Engineer: Which surface of the target does this nanobody cover?

Analyst: A patch of strands and loops, with a helix at its edge, on an NFACT RNA-binding domain-containing protein from a viral metagenome. The structures and changes in binding are all predicted, not measured.

Engineer: The target sequence is: MKTTSVYIECIKTTIEYHIGGNAAENFDLIDNAEPNDIWFHVDGLPSAHIVASIPESMRLDKKQWLKIAKQGSVLCKQHSKYASQKNLPIVFTEIKNVEKTDVIGRVNITNQRTVYI

The starting nanobody, numbered sequentially rather than by an antibody scheme, is: QVQLVESGGGLVQAGGSLRLSCAASGRTSGVSNMGWFRRAPGKEREFVATILRNGDGTFYTDSVKGRFTISRDHAKNTVSLQMNSLRPEDTAVYYCAATLGLYSSTPDDLYGYWGQGTRVTVSA

Computed backbone of the complex, before any changes:
């Protein structure tokens, strides 16, 4: 399991992004996350799961939250086999909207947003 | 539930072409991405191609790039795989697959719906 820290200027803080390396780690990411952390995946293609850890004390407006999500989407693409693809769809949602299935590393999600990068 | 039915398999000589088709039926309104996988004799099933729901991308395994083209007809809920310049190593059972709100780093686990398969044999 890898962790990447990114300083985000508009909120003046460093956000940790956790990247799962396999199916078991992808579930561990969810188990170790808080409900308001942000989960990322390439839409419809196999990819690592990524979780952005949102500090509990942090007050974020929508624009700031979306900056964190956009950075996480870029990381998700970069850590995928599709880093050179144009208009790659990345989905993200809060961890509370991520539900494990009985197949390890596989999830359902709701309330997701999609960005194309 | 979603049912996927493949057609178009058969026997073809090396260098030839085939077009596979996959029709989706049932509760298809939530079907997202569709793709093709194949299983050669004695091998595990491998990814061949996928097409994104919104038409923004197609993705292929390296061994078929430039030879295979995936396309999608939303009006008929079908996906097709045009296979040109076929080689004996393309011999396999080809499976249509579809995603429906599932996410995984494992290709076989990402697709929740699978067809029965159609056999393609490429003779030398």
């Amino acid at each position: 399991m890898k962790t990447t820290s990114v300083y985000i200027e508009c909120i003046k803080t460093t956000i940790e992004y956790h990247i799962g390396g396999n199916a078991a780690e992808n579930f561990d990411l969810i188990d170790n996350a808080e409900p308001n952390d942000i989960w990322f995946h390439v839409d419809g293609l196999p990819s690592a799961h990524i979780v952005a850890s949102i500090p509990e004390s942090m007050r974020l407006d929508k624009k700031q939250w979306l900056k964190i999500a956009k950075q996480g989407s870029v990381l998700c693409k970069q850590h995928s086999k599709y880093a050179s693809q144009k208009n790659l769809p990345i989905v993200f949602t809060e961890i509370k909207n991520v539900e494990k299935t009985d197949v390890i590393g596989r999830v359902n999600i709701t309330n997701q947003r999609t960005v194309y990068i | 539930q979603v049912q996927l039915v493949e057609s178009g398999g058969g026997l073809v000589q090396a260098g030839g072409s085939l077009r596979l088709s996959c029709a989706a039926s049932g509760r298809t309104s939530g079907v997202s991405n569709m793709g093709w996988f194949r299983r050669a004799p004695g091998k595990e099933r491998e990814f061949v191609a996928t097409i994104l729901r919104n038409g923004d991308g197609t993705f292929y395994t390296d061994s078929v790039k430039g030879r295979f083209t995936i396309s999608r007809d939303h009006a008929k809920n079908t996906v097709s795989l045009q296979m040109n310049s076929l080689r004996p190593e393309d011999t396999a059972v080809y499976y249509c697959a579809a995603t429906l709100g599932l996410y995984s780093s494992t290709p076989d686990d990402l697709y929740g719906y699978w067809g029965q398969g159609t056999r393609v044999t490429v003779s030398a």

In the binder's CDR3, Tyr103 contacts target Trp39, His41, Val91 and Ile109 and hydrogen-bonds to Asp43 and Val107, while Asp109 touches target Val103. Is Tyr103Asp with Asp109Thr likely to make the binder stickier?

Analyst: No, likely far less sticky, with no reliable pose. Putting a charge in a largely hydrophobic site is probably costly, though the two mutations aren't separated.

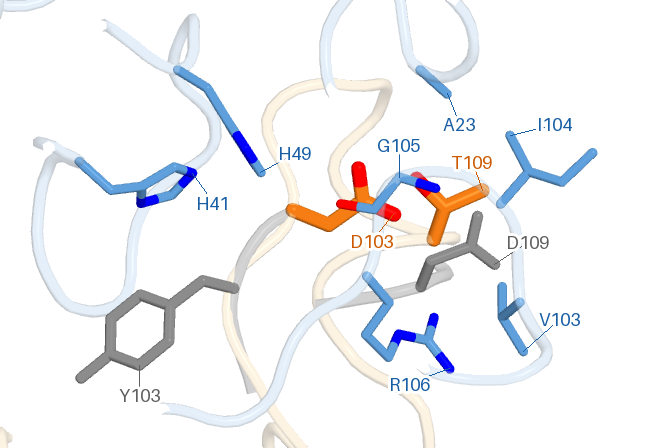
Tyr103Asp and Asp109Thr near target His41, Val103 and Arg106, with old side chains gray, new ones orange and target residues blue. The close-ups each come from a single predicted structure, whose polar contacts are dashed; the description keeps to bonds found in a majority of the models.

Engineer: Ser32, in CDR1, has no stable target contact. With Ser32Asp, would the binder hold on more firmly?

Analyst: No, about as firmly as before, by prediction. Aspartate finds no lasting partner either, so the starting sequence remains the working design.

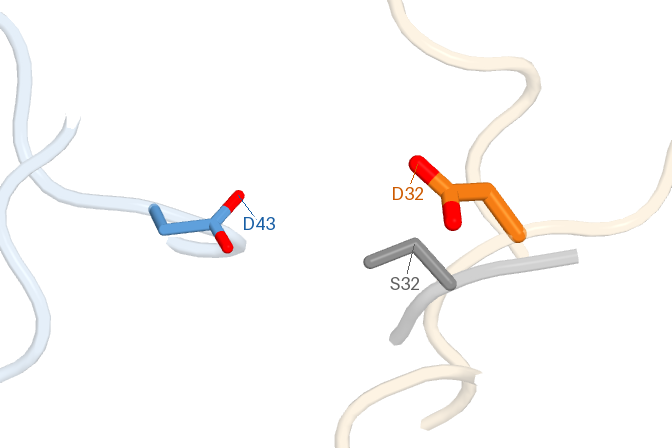
Ser32Asp near target Asp43.

Engineer: In CDR3, Thr106 has no regular partner and Pro107 rests on target Pro46. Is Thr106Asp with Pro107Ile predicted to strengthen or weaken binding?

Analyst: Predicted to strengthen it, and both enter the working design. Ile107 keeps the contact with target Pro46, which Asp106 grazes. Binder Ser32 and Gly101 gain hydrogen bonds, though some packing is lost elsewhere. The loop may settle differently, but neither mutation can be credited alone.

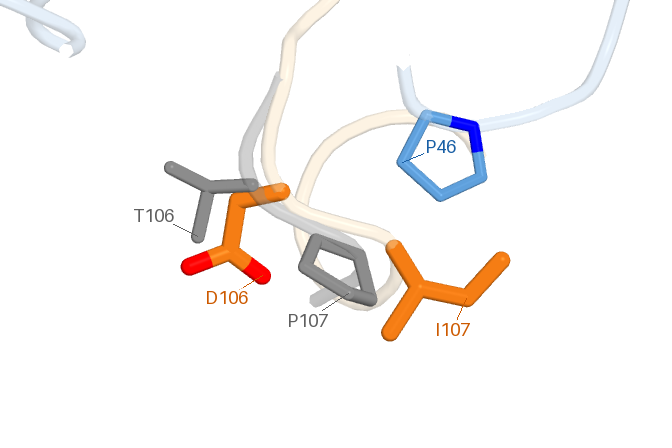
Thr106Asp and Pro107Ile beside target Pro46.

Engineer: CDR3's Ser104 lies against target Arg106 and makes a backbone hydrogen bond to His41. What happens to affinity with Ser104Leu?

Analyst: Predicted affinity falls sharply, and no convincing pose emerges. Leucine is probably too bulky for this space.

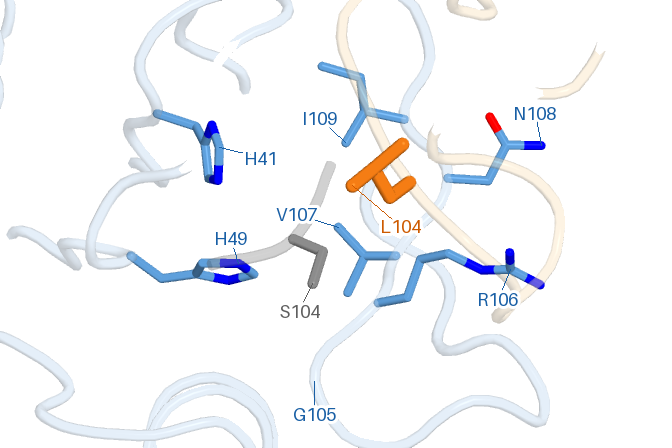
Ser104Leu laid onto the earlier pose, near target His41, His49 and Arg106.

Engineer: Is binding diminished by Tyr103Thr, which replaces the ring lying on target Trp39, His41 and Ile109?

Analyst: Yes, predicted binding is greatly diminished, with no dependable pose. Threonine has a hydroxyl, but is presumably too short to fill the site or reach target Asp43.

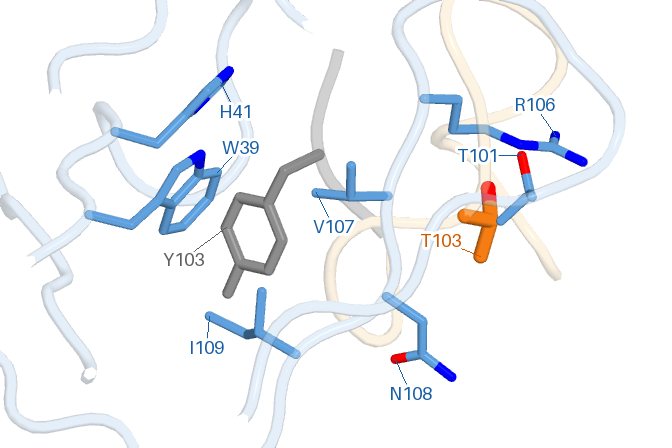
Tyr103Thr laid onto the earlier pose, near target Trp39, His41 and Ile109.

Engineer: Asn33, in CDR1, touches target Gly44 and hydrogen-bonds to the backbone there and at Asp43. Is Asn33Ser likely to make the binder stickier?

Analyst: Yes, likely much stickier, and it joins the working design. Serine keeps the bond to target Gly44, while binder Asp56 gains a backbone pairing with target Asn87. The shorter side chain may let neighboring CDR2 fit more closely.

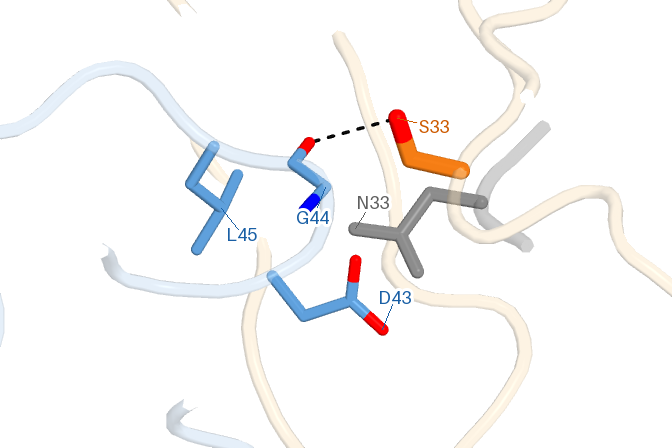
Asn33Ser beside target Asp43, Gly44 and Leu45.

Engineer: CDR2's Asn54 leans on target Tyr116. Would Asn54Ser give a firmer hold?

Analyst: No, the modelled hold is about the same. Serine adds a hydrogen bond to that tyrosine, perhaps merely replacing one with water, and isn't kept.

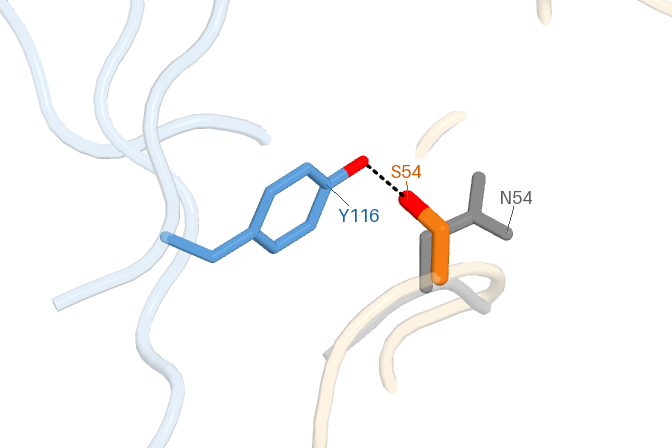
Asn54Ser beside target Tyr116.

Engineer: Ser32 now touches target Asp43, and CDR2's Gly57 brushes target Gln85. Is Ser32His with Gly57Tyr predicted to strengthen or weaken binding?

Analyst: Predicted to weaken it greatly. Histidine hydrogen-bonds to target Asp43 and tyrosine meets Asn87 and Pro89, but binder Ser33 loses target Gly44. The added bulk may displace existing contacts.

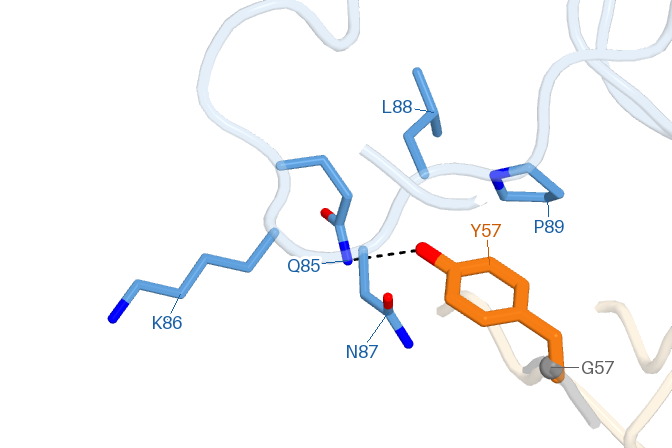
Gly57Tyr near target Asn87 and Pro89, with the old binder laid onto the new pose.

Engineer: Leu110, in CDR3, sits against target Leu45. What happens to affinity with Leu110Tyr?

Analyst: Computed affinity falls. Tyrosine spreads over target His41, Gly44, Leu45 and Pro46 and bonds to the Gly44 backbone, which binder Ser33 lets go. The larger, more polar side chain seems to crowd this loop.

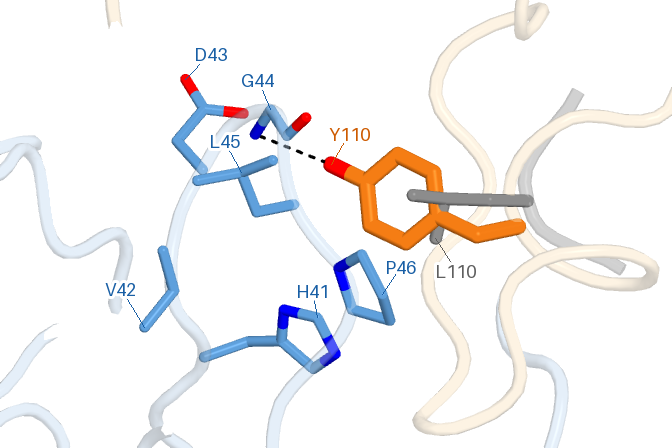
Leu110Tyr beside target His41, Gly44, Leu45 and Pro46.

Engineer: CDR2's Leu52 contacts target Gly44, Leu45 and Pro89. Is binding diminished in the Leu52Val mutant?

Analyst: No, predicted binding is enhanced, and the working design takes it. Valine retains target Leu45 and Pro89, and binder Asp56 gains another hydrogen bond to target Asn87. A compact hydrophobic residue probably seats CDR2 better.

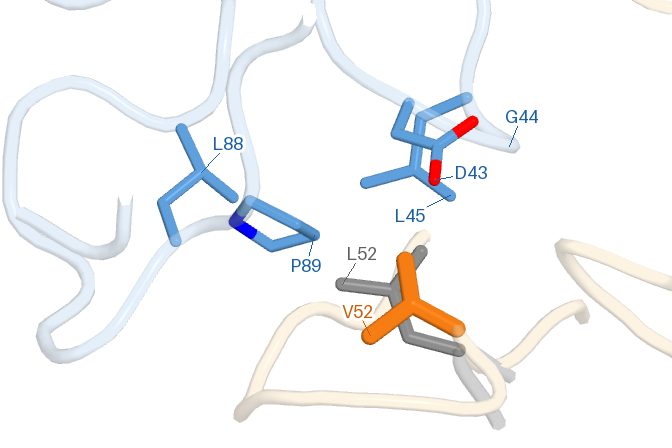
Leu52Val near target Gly44, Leu45 and Pro89.

Engineer: CDR2's Gly55 skims target Asn87 and Tyr116, and Leu110 now covers target Leu45 and Pro46. Is Gly55Ser with Leu110Tyr likely to be stickier?

Analyst: No, likely far less sticky. The pose shifts, serine has no stable contact, and tyrosine again takes target Gly44 from binder Ser33. Crowding may recur, though the serine's share is unknown.

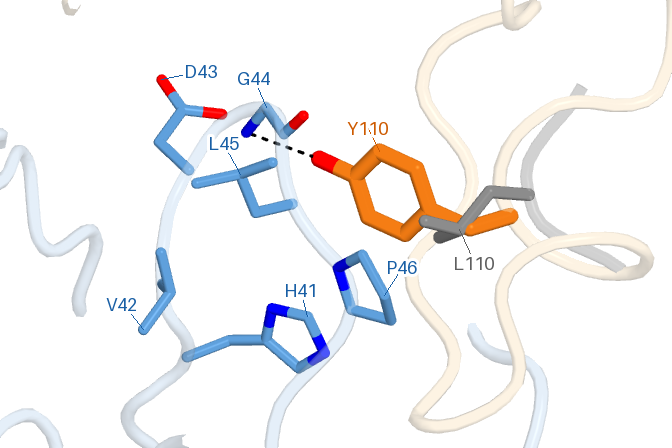
Leu110Tyr in the double mutant, near target His41, Gly44 and Leu45.

Engineer: Gly57 lightly touches target Leu45, Gln85 and Leu88, and CDR3's Leu102 lies on target Arg106. With Gly57Ile and Leu102Val, would the binder hold more firmly?

Analyst: No, it is expected to hold much less firmly. Valine keeps target Arg106 and isoleucine reaches Tyr116, but binder Asp56 loses target Asn87 entirely. Bulk at 57 is a plausible cause, though not isolated here.

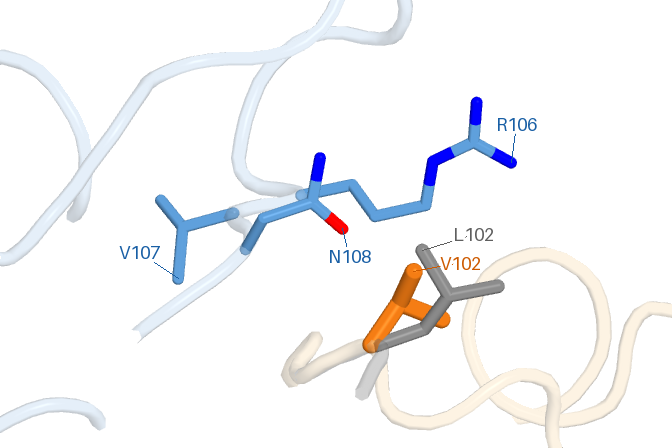
Leu102Val beside target Arg106, Val107 and Asn108.

Engineer: CDR2's Thr50 grazes target Leu45, and CDR3's Ser105 hydrogen-bonds to Asn26 in the target's helix. Is Thr50Ala with Ser105Gly predicted to strengthen or weaken binding?

Analyst: Predicted to weaken it. Alanine still grazes that leucine, while glycine makes only faint contacts. The missing hydrogen bond or a looser loop could explain it, but either mutation may contribute.

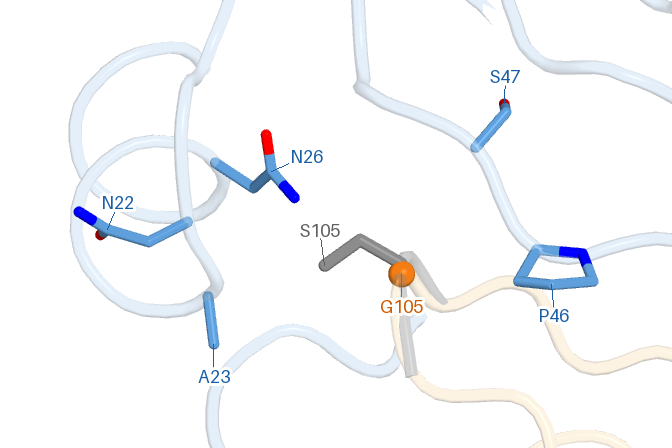
Ser105Gly near target Asn26, Pro46 and Ser47.

Engineer: CDR3's Gly101 brushes target Val107, Asn108 and Ile109, while Tyr103 fills its site by target Trp39 and Asp43. What happens to affinity with Gly101Trp and Tyr103Leu?

Analyst: Modelled affinity falls steeply. Leucine keeps target Trp39, His41, Ile109 and the Val107 backbone bond, but loses Val91 and the Asp43 hydrogen bond. Tryptophan reaches target Asp43, Val91, Ile109 and Gln112, yet the pair apparently cannot reproduce the tyrosine's fit.

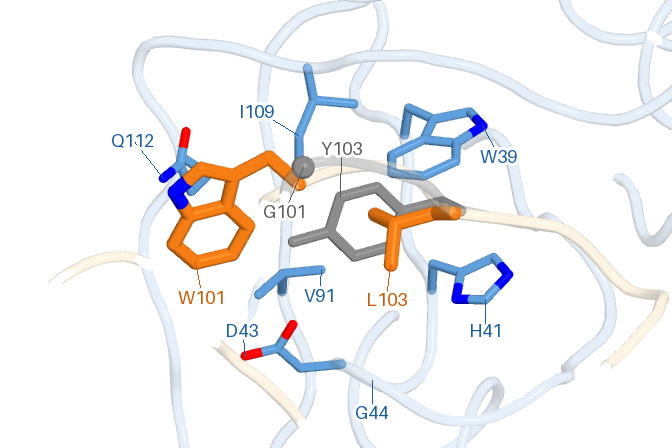
Gly101Trp and Tyr103Leu among target Trp39, Asp43, Val91 and Ile109.

Engineer: Ser104 now bonds through its backbone to target His41 and Ser47, and CDR3's Tyr111 just reaches target Gly44. Is binding diminished by Ser104His with Tyr111Ser?

Analyst: Yes, severely in the prediction, which yields no trustworthy pose. As with leucine, position 104 may lack room, though losing Tyr111 could also matter.

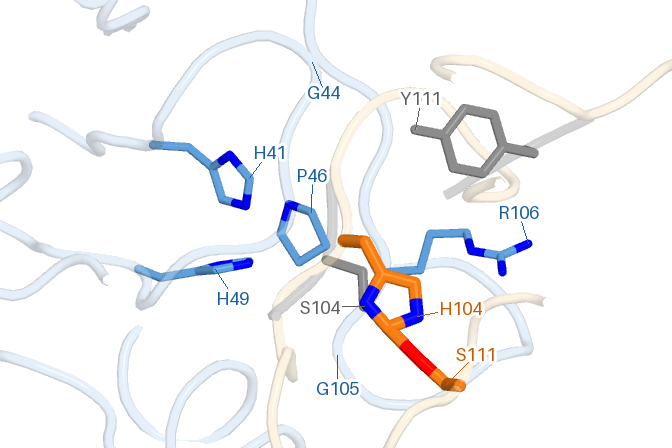
Ser104His and Tyr111Ser near target His41, Gly44 and Arg106.

Engineer: Is Leu110Arg, replacing the leucine on target Leu45 and Pro46, likely to make the binder stickier?

Analyst: No, likely much less sticky. Arginine keeps target Leu45 and bonds to the Gly44 backbone, but loses Pro46. Like tyrosine, it seems too long and polar for this hydrophobic patch.

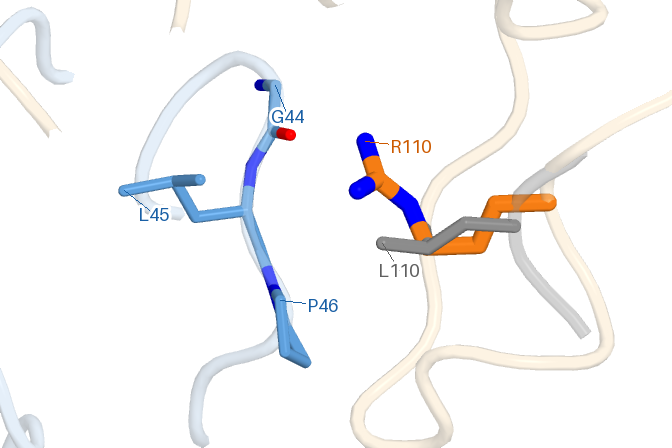
Leu110Arg beside target Gly44, Leu45 and Pro46.

Engineer: Gly57 still only skims target Leu45, Gln85 and Leu88. Would Gly57Leu give a firmer hold?

Analyst: No, the predicted hold is less firm. Leucine rests on target Gln85, but binder Asp56 loses its hydrogen bonds to target Asn87, and Val52 loses target Pro89. Together with the tyrosine and isoleucine mutants, this suggests CDR2 needs glycine's smallness or backbone freedom here.

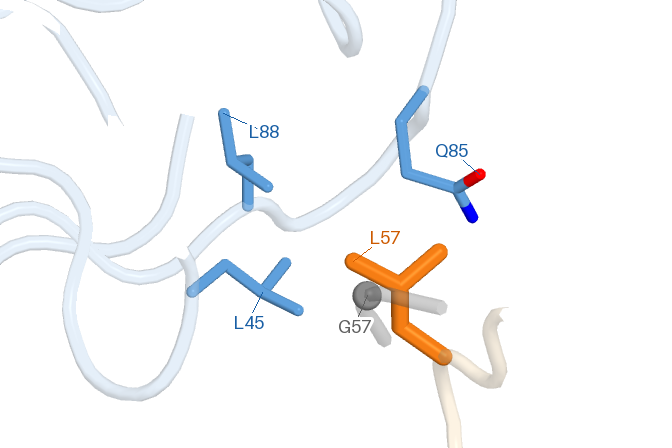
Gly57Leu near target Leu45, Gln85 and Leu88.

Engineer: Which design is best overall?

Analyst: The one carrying Asn33Ser, Leu52Val, Thr106Asp and Pro107Ile, predicted to bind far better than the start, with a confidently modelled interface. Its sequence is: QVQLVESGGGLVQAGGSLRLSCAASGRTSGVSSMGWFRRAPGKEREFVATIVRNGDGTFYTDSVKGRFTISRDHAKNTVSLQMNSLRPEDTAVYYCAATLGLYSSDIDDLYGYWGQGTRVTVSA

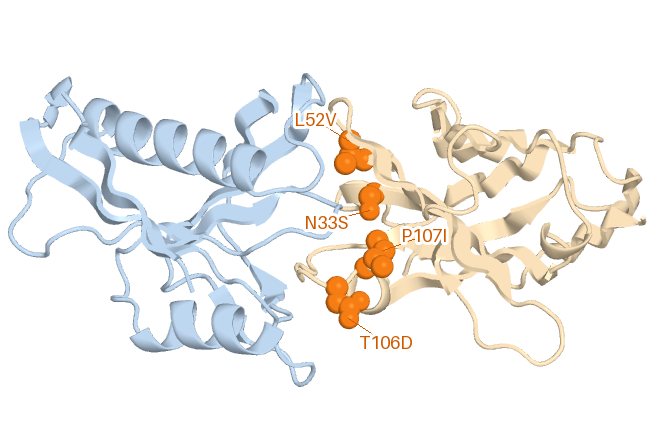
The final complex, target pale blue and binder pale orange, with side chains that differ from the start as orange spheres.

Engineer: What does this target want from a binder?

Analyst: The predictions favor a CDR3 anchored by Tyr103, its ring against the target's strands and its hydroxyl available to target Asp43. Beside it they favor a small Ser104 and, less certainly, Ser105 bonded to target Asn26.

Around target Gly44, Leu45 and Pro46, they favor a short polar Ser33 and aliphatic Val52 and Leu110, with Ile107 and Asp106 supported only as a pair. In CDR2, they favor keeping Gly57 and the bonds from Asp56 to target Asn87.

They argue against replacing Tyr103, adding bulk at 57 or 104, or putting large polar residues at 110. Extra contacts often come at the expense of existing ones, so a smaller side chain can be the better predicted fit.